Biochemist: A glutamate sits among the greasy helical side chains of this site, on a bacterial tetratricopeptide repeat-containing protein. What does such a surface want from a 65-residue minibinder?

The target is MNAELYLKKAVLQLAKGLEEKSIESLNKVLETGGDDQISLIKAHLIFAEYYIMKGDFPQAEEHLSYINNIYEESDEEFDDLLNDEFFEADMLLDIIERFRFLRK

The starting binder is NEEEEEEDGNTVYVDMIVDGETETLPMTESEFEDFKEKLERALKQPRSFFLRRMFRKGLLRLRRR

Here is the predicted structure of the unmutated complex.
Amino acid sequence: MNAELYLKKAVLQLAKGLEEKSIESLNKVLETGGDDQISLIKAHLIFAEYYIMKGDFPQAEEHLSYINNIYEESDEEFDDLLNDEFFEADMLLDIIERFRFLRK
Amino acid sequence: NEEEEEEDGNTVYVDMIVDGETETLPMTESEFEDFKEKLERALKQPRSFFLRRMFRKGLLRLRRR
Repeated sequence: MNAELYLKKAVLQLAKGLEEKSIESLNKVLETGGDDQISLIKAHLIFAEYYIMKGDFPQAEEHLSYINNIYEESDEEFDDLLNDEFFEADMLLDIIERFRFLRK
Repeated sequence: NEEEEEEDGNTVYVDMIVDGETETLPMTESEFEDFKEKLERALKQPRSFFLRRMFRKGLLRLRRR
């Protein structure tokens, strides 16, 4: 099963309320992703949302930094395919940074 | 004795519940418009279950004064 199929499985598991199994599938996306940045970035973004919900901002920031690094390194290669993901990651990083300041 | 009627009645607050405690982040109207646009787009994505759950459970909310 490739990363795209693991990602679809994870999303279906979330729709069914199967959170723990979905996290397992998302880890498989990361393990099998290779050059599939579309699947990888979407998985990293789901993880970031998960960790923000849990209050684990360092873990969320780690995933968001992966996405931001790809955005900065790509020469607009993914702009039409991942525009919403990049916008969301930028928003989430901004929020995390502001809360991190308040928590210090 | 001057009373300032400049209470920013349009200040938006983002509340997030972390470890059972509410953390509050104020936003200007300009910051809110940018945040709202990105948030609305994110909430429409099929993959954004946890983000939608945060709002549904009241763990993340937008509040005006």

Structural biologist: That is the target's Glu49, which meets the binder's second helix and the loop before it. The binder's first helix lies across the target's Phe87, Met91 and Ile95, and two strands reach its Phe99. All structures and binding effects here are computed, not measured.

Biochemist: Take the best design so far as the reference, initially the starting binder. How would Thr24Val change the interaction with the target?

Structural biologist: It likely wouldn't; predicted binding is about level, so the reference stands. This second-strand threonine only grazes the target's Leu102, and valine only grazes its Phe99. The position seems too peripheral for extra hydrophobicity to count.

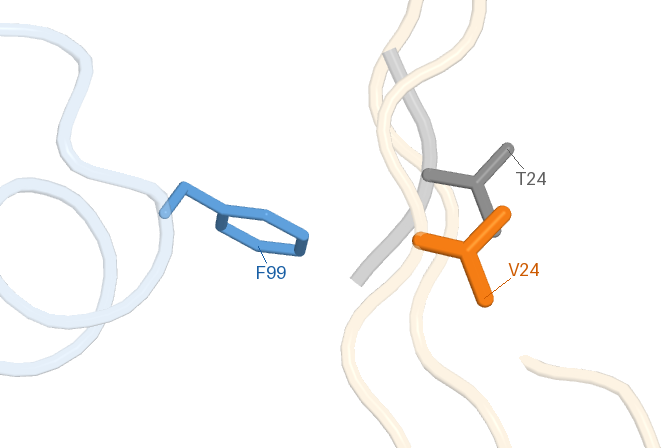
Thr24Val beside the target's Phe99, with the old side chain gray, the new one orange and target residues blue. These views use one predicted model apiece and draw its polar contacts as dashes; a bond that most other predictions lack is treated as absent in the text.

Biochemist: Say whether Glu31Lys + Ala42Lys + Phe49Val raises binding.

Structural biologist: It doesn't; predicted binding falls sharply. In the reference's first helix, Glu31 forms a salt bridge with the target's Arg98 and Ala42 rests against its Glu88. The second helix's Phe49 covers the target's Leu14 and Ala15. The variant can't be placed reliably, so its contacts are unknown. Charge reversal beside that arginine is one suspect, but no substitution is isolated.

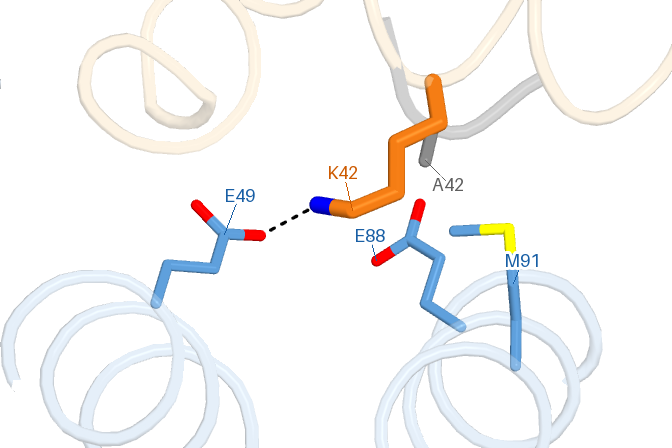
Ala42Lys with the target's Glu49, Glu88 and Met91.

Biochemist: Is the Leu25Met + Glu29Arg + Phe50His design predicted to strengthen or weaken binding?

Structural biologist: Predicted to weaken it. On the second strand, methionine keeps leucine's contacts with the target's Arg98, Phe99 and Leu102, and the binder's Met27 settles against that arginine. First-helix position 29 has no stable contact either way. In the second helix, histidine keeps most of phenylalanine's neighbors but loses the target's Ile46, which may contribute.

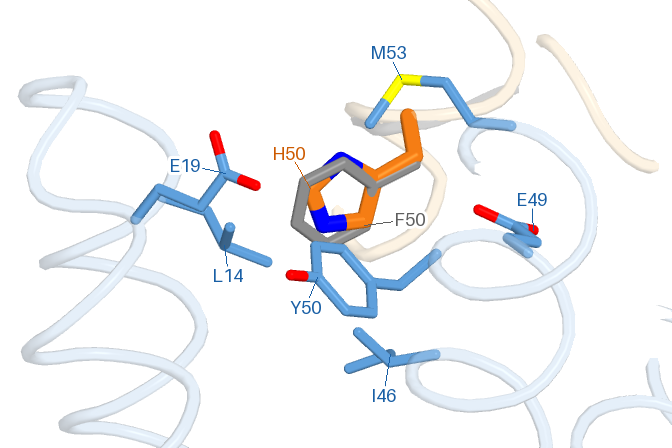
Phe50His among the target's Leu14, Glu19, Ile46, Glu49, Tyr50 and Met53.

Biochemist: How would Met16Leu + Thr24Glu + Phe49Tyr change the interaction?

Structural biologist: Hardly at all, by prediction, so none is kept. On the first strand, leucine retains the target's Phe57 and Phe99 but loses its Ile52. Binder position 24 stays marginal. Tyrosine keeps the target's Leu14 and trades its Ala15 for a hydrogen bond to its Glu19. Gain and loss may cancel.

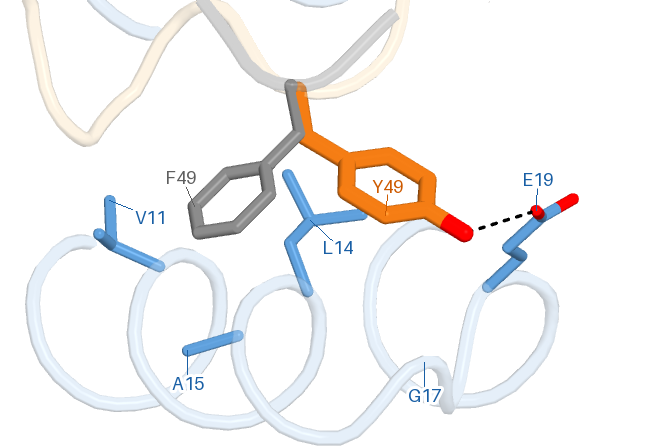
Phe49Tyr near the target's Leu14, Ala15 and Glu19.

Biochemist: Say whether Met27Tyr raises binding.

Structural biologist: It does in the prediction, and this design becomes the reference. The second-strand methionine only brushes the target's Ile95 and Arg98. Tyrosine lies against that arginine and hydrogen-bonds to the target's Asp94, so a ring tipped with a hydroxyl seems to suit both neighbors. The binder's Pro26 also gains a backbone hydrogen bond to the arginine. Its Val18 reaches the target's Phe99, and its Met16 shifts from the target's Ile52 to Ile95.

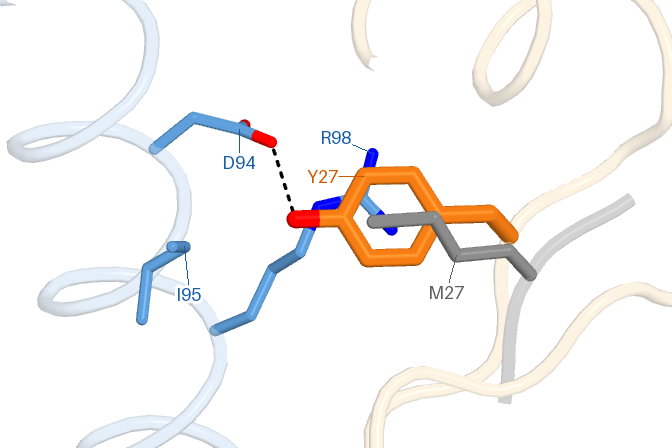
Met27Tyr with the target's Asp94, Ile95 and Arg98.

Biochemist: Is Asp19Asn predicted to strengthen or weaken binding?

Structural biologist: Predicted to weaken it. This loop aspartate has no lasting partner, and asparagine merely skims the target's Lys54. The binder's Leu25 loses its contact with the target's Ile95. Removing a negative charge near lysine might cost some attraction, but the contacts don't clearly explain the drop.

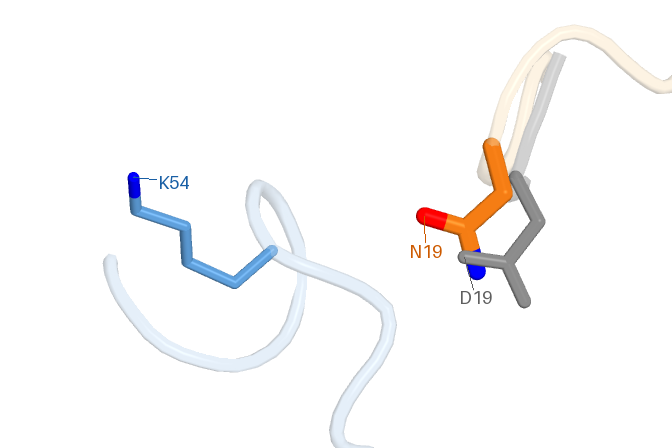
Asp19Asn near the target's Lys54.

Biochemist: How would Phe50His alone change the interaction?

Structural biologist: It would be expected to weaken it. Histidine still meets the target's Leu14, Glu19, Glu49, Tyr50 and Met53, but not its Ile46, and the binder's Leu25 again leaves the target's Ile95. In this background, the smaller, more polar ring may fill the space less well.

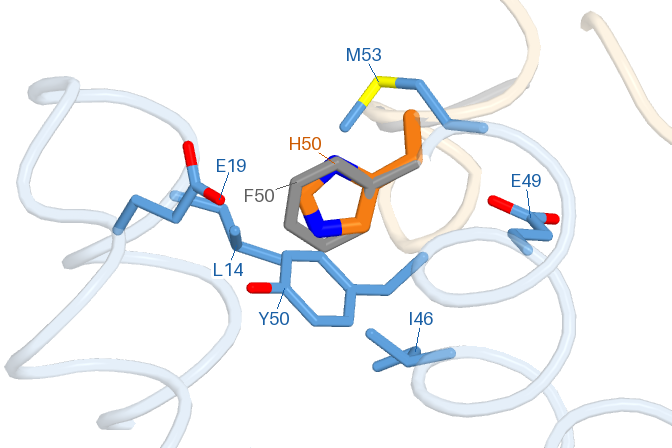
Phe50His surrounded by the target's Leu14, Glu19, Ile46, Glu49, Tyr50 and Met53.

Biochemist: Say whether Leu25Glu raises binding.

Structural biologist: It doesn't; it lowers predicted binding. Leucine sits against the target's Ile95, Arg98, Phe99 and Leu102, and glutamate keeps all but the isoleucine. Nearby contacts reshuffle: despite some gains, the binder's Met16 and Val18 lose the target's Ile95 and Phe99, respectively. A carboxylate probably suits this largely oily patch poorly, even with an arginine close by.

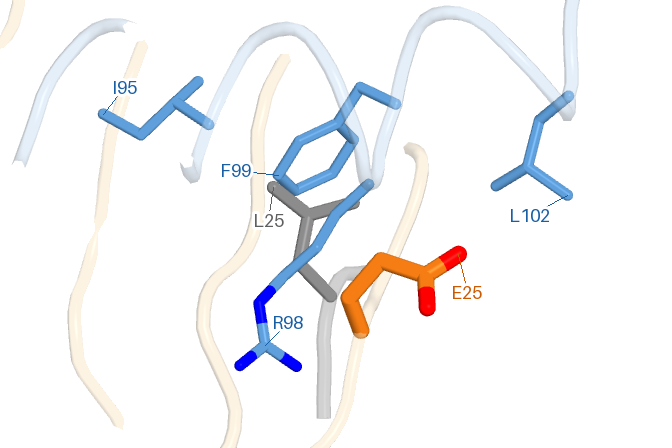
Leu25Glu against the target's Ile95, Arg98, Phe99 and Leu102.

Biochemist: Is Arg41Glu + Gln45Ser + Leu59Phe predicted to strengthen or weaken binding?

Structural biologist: Predicted to weaken it greatly. The target's Asp84 has a salt bridge with the binder's first-helix Arg41 and a hydrogen bond with Gln45 in the following loop. Glutamate puts a like charge there, and the shorter serine loses contact. In the binder's tail, phenylalanine meets the target's Met53 more fully than leucine does, apparently without making up the loss.

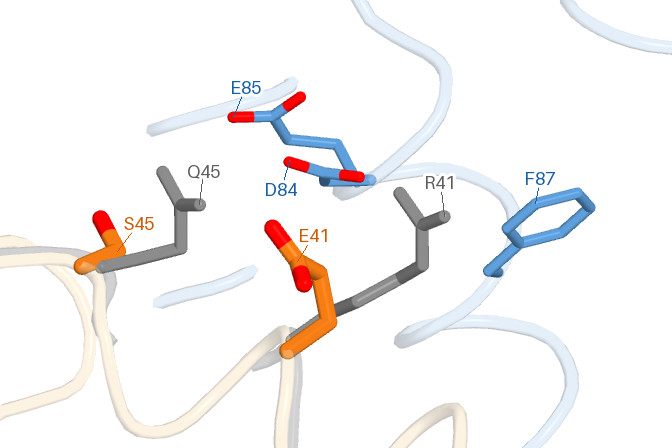
Arg41Glu + Gln45Ser with the target's Asp84, Glu85 and Phe87.

Biochemist: How would Thr24Ser + Phe49Tyr + Phe50His change the interaction?

Structural biologist: It would strengthen it, by prediction, and all three join Tyr27 in the new reference. Serine, like threonine, hardly reaches the target's Leu102. Tyrosine covers the target's Leu14 and Ala15, where the outgoing reference's phenylalanine touches only the leucine. Histidine again gives up the target's Ile46. Since Phe50His alone is unfavorable, its companions seem to matter, perhaps the adjacent tyrosine most. Neither is isolated, though, and these small contact changes don't fully explain the gain.

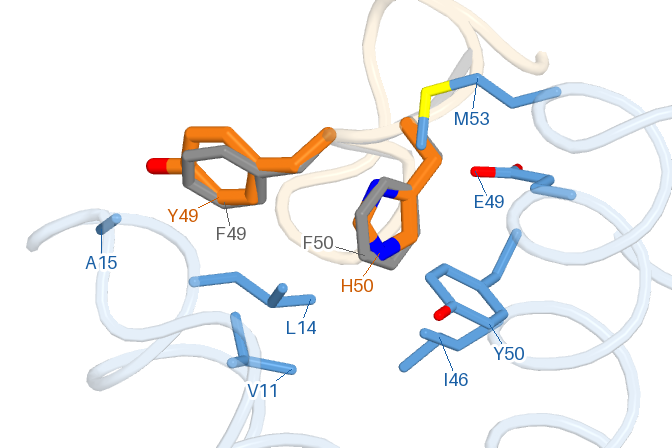
Phe49Tyr + Phe50His near the target's Leu14, Ala15, Ile46, Tyr50 and Met53.

Biochemist: Say whether Glu21Lys + Glu31Gly + Met54Leu raises binding.

Structural biologist: It doesn't; computed binding drops steeply. Lysine on the second strand loses a faint contact with the target's Arg103. Glycine removes the salt bridge to its Arg98 and may loosen the binder's first helix. In the second helix, leucine keeps methionine's contacts with the target's Ile52 and Met53. The binder's Ser48 also loses its hydrogen bond to the target's Glu49, so several causes are plausible.

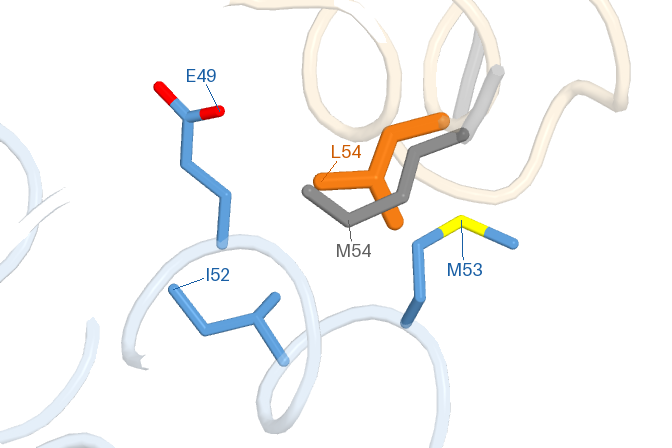
Met54Leu beside the target's Glu49, Ile52 and Met53.

Biochemist: Is Met16Leu + Tyr27Trp + Met54Gly predicted to strengthen or weaken binding?

Structural biologist: Predicted to weaken it a great deal. Leucine holds the target's Phe57 but lets go of its Ile95 and Phe99. Tryptophan lies against the target's Asp94 and Arg98 without tyrosine's hydrogen bond. Glycine abandons the target's Ile52 and scarcely reaches its Met53. The combined losses probably outweigh new polar contacts from the binder's Arg47 and Tyr49.

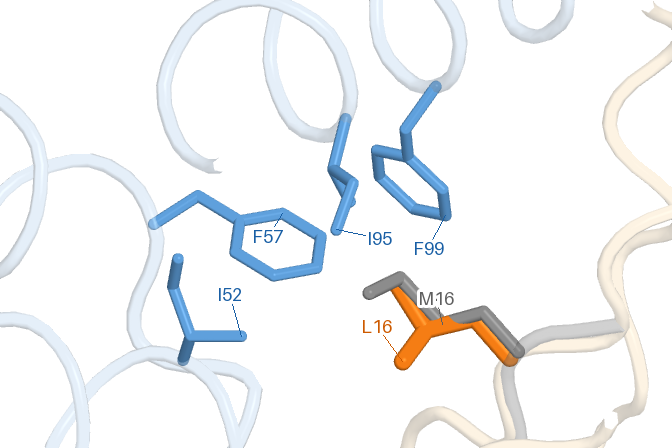
Met16Leu with the target's Ile52, Phe57, Ile95 and Phe99.

Biochemist: How would Arg47Met change the interaction?

Structural biologist: It would weaken the modelled binding. Methionine preserves this loop arginine's packing against the target's Lys42 and Ile46, but not the salt bridges to its Glu85 and Glu88. The binder's Gln45 also loses its hydrogen bond to the target's Asp84. This acidic stretch seems to want a positive charge as well as a long side chain.

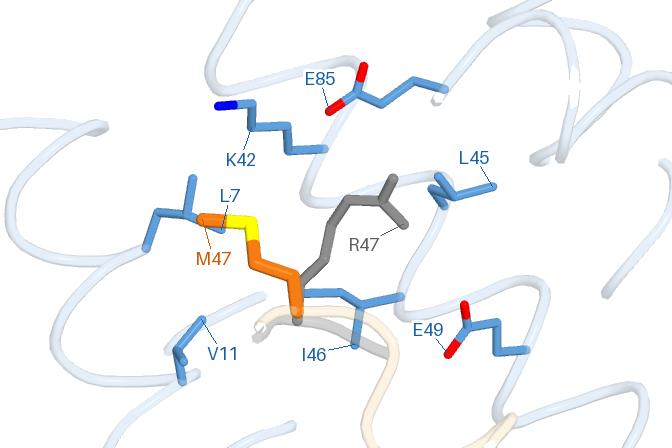
Arg47Met near the target's Lys42, Leu45, Ile46, Glu49 and Glu85.

Biochemist: Say whether Ser48Tyr + Leu51Met + Met54Lys raises binding.

Structural biologist: It doesn't; predicted binding is far lower. The reference holds the target's Glu49 with hydrogen bonds from loop residue Ser48 and the backbone of second-helix Leu51, while its Met54 covers the target's Ile52 and Met53. No trustworthy arrangement emerges for the variant. Crowding by tyrosine or a charge on the hydrophobic patch could be responsible, but both are guesses.

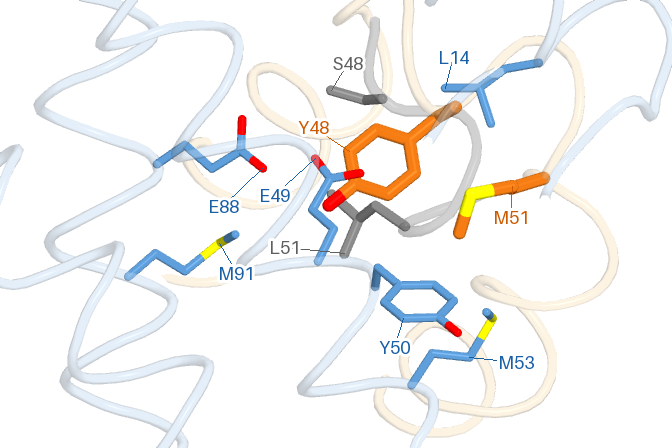
Ser48Tyr + Leu51Met laid onto the reference's pose, near the target's Glu49, Tyr50, Met53 and Glu88.

Biochemist: Is Ser48Arg predicted to strengthen or weaken binding?

Structural biologist: Predicted to weaken it severely. Arginine finds no stable partner despite the nearby acids. The target's Glu49 loses both the serine's hydrogen bond and its contacts with the binder's Leu51, though it gains a salt bridge with the binder's Arg47. Local fit appears to matter more here than opposite charge.

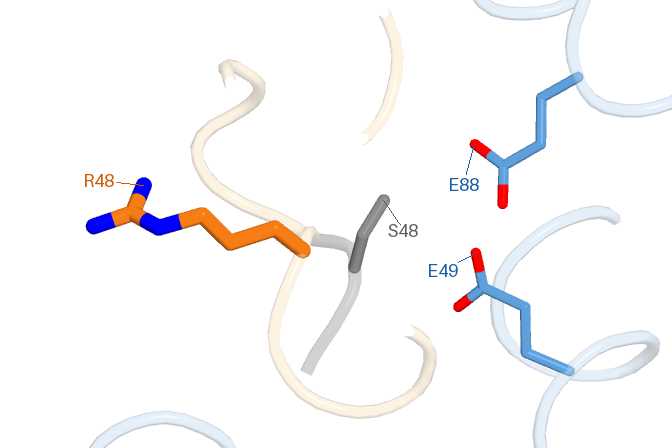
Ser48Arg with the target's Glu49 and Glu88.

Biochemist: How would Glu23Lys + Ser24Met + Ser48Ala change the interaction?

Structural biologist: It would be expected to weaken it greatly. On the second strand, lysine still touches the target's Phe99 but forfeits glutamate's salt bridge to its Arg103. Methionine, like serine, only brushes the target's Leu102. Alanine lacks the hydroxyl that bonds to the target's Glu49. Two polar links disappear together, so their costs can't be separated.

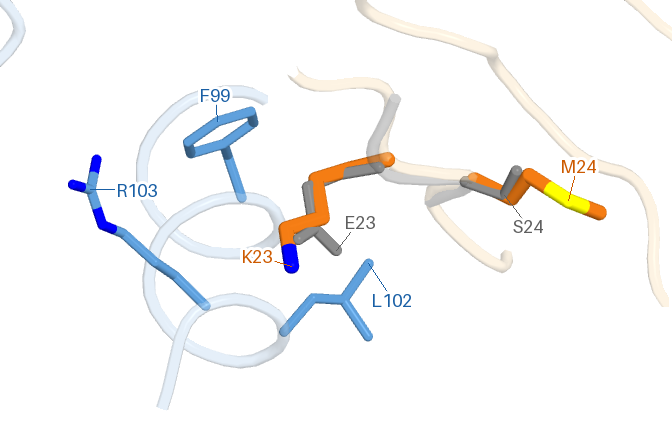
Glu23Lys + Ser24Met beside the target's Phe99, Leu102 and Arg103.

Biochemist: Say whether Ser48Asn raises binding.

Structural biologist: It doesn't; predicted binding is much weaker. Asparagine touches the target's Glu49 but hydrogen-bonds to its Glu88 instead. Polarity alone seems insufficient; serine's short hydroxyl probably has the reach and direction this spot needs.

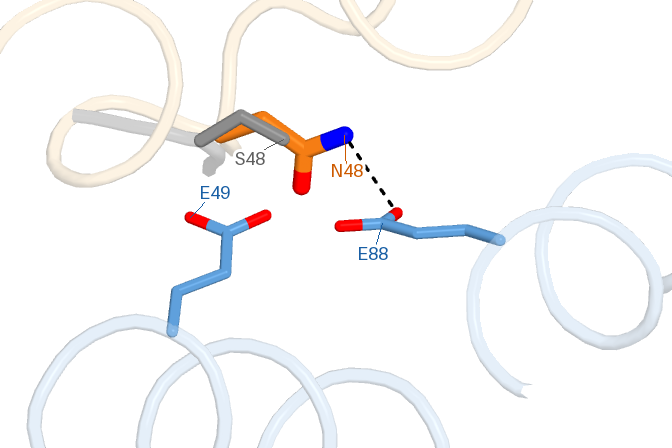
Ser48Asn with the target's Glu49 and Glu88.

Biochemist: Which design comes out best overall?

Structural biologist: The one carrying Thr24Ser + Met27Tyr + Phe49Tyr + Phe50His, predicted to bind far better than the start, with a confidently modelled interface.

Its sequence is NEEEEEEDGNTVYVDMIVDGETESLPYTESEFEDFKEKLERALKQPRSYHLRRMFRKGLLRLRRR

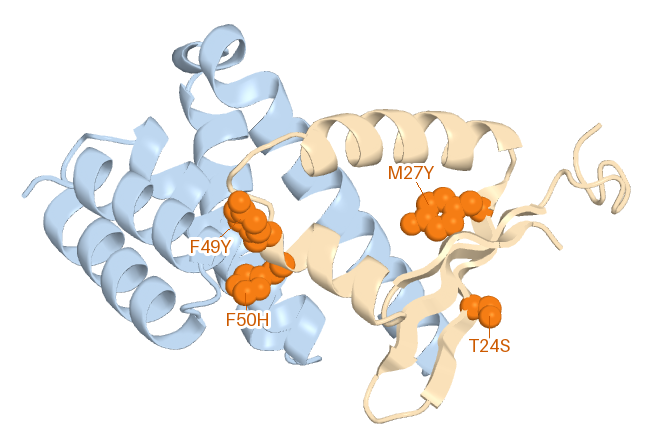
The whole final complex, with the target pale blue, the binder pale orange and side chains that differ from the start as orange spheres.

Biochemist: So what does this target want from a binder?

Structural biologist: The predictions favor serine at binder position 48, working with the backbone of Leu51 to hold the target's Glu49. They favor tyrosine at 27, spanning the target's Asp94 and Arg98. They also favor matched charges: the binder's Arg47 against the target's Glu85 and Glu88, its Arg41 against the target's Asp84, and its Glu23 and Glu31 against the target's Arg103 and Arg98. Of those charged positions, only 47 is changed alone.

Hydrophobic side chains at binder positions 16, 25 and 54 cover the target's patches around Phe99 and Met53. The binder's Phe35 and Leu39 cover the target's Met91, though neither is varied. Tyrosine and histidine at binder positions 49 and 50 are favored together with Ser24, while that histidine alone is not.

The predictions argue against replacing the binder's Ser48, putting an acid at 25 or removing the charge at 47. Less directly, they argue against reversing salt bridges or trimming contact residues to glycine.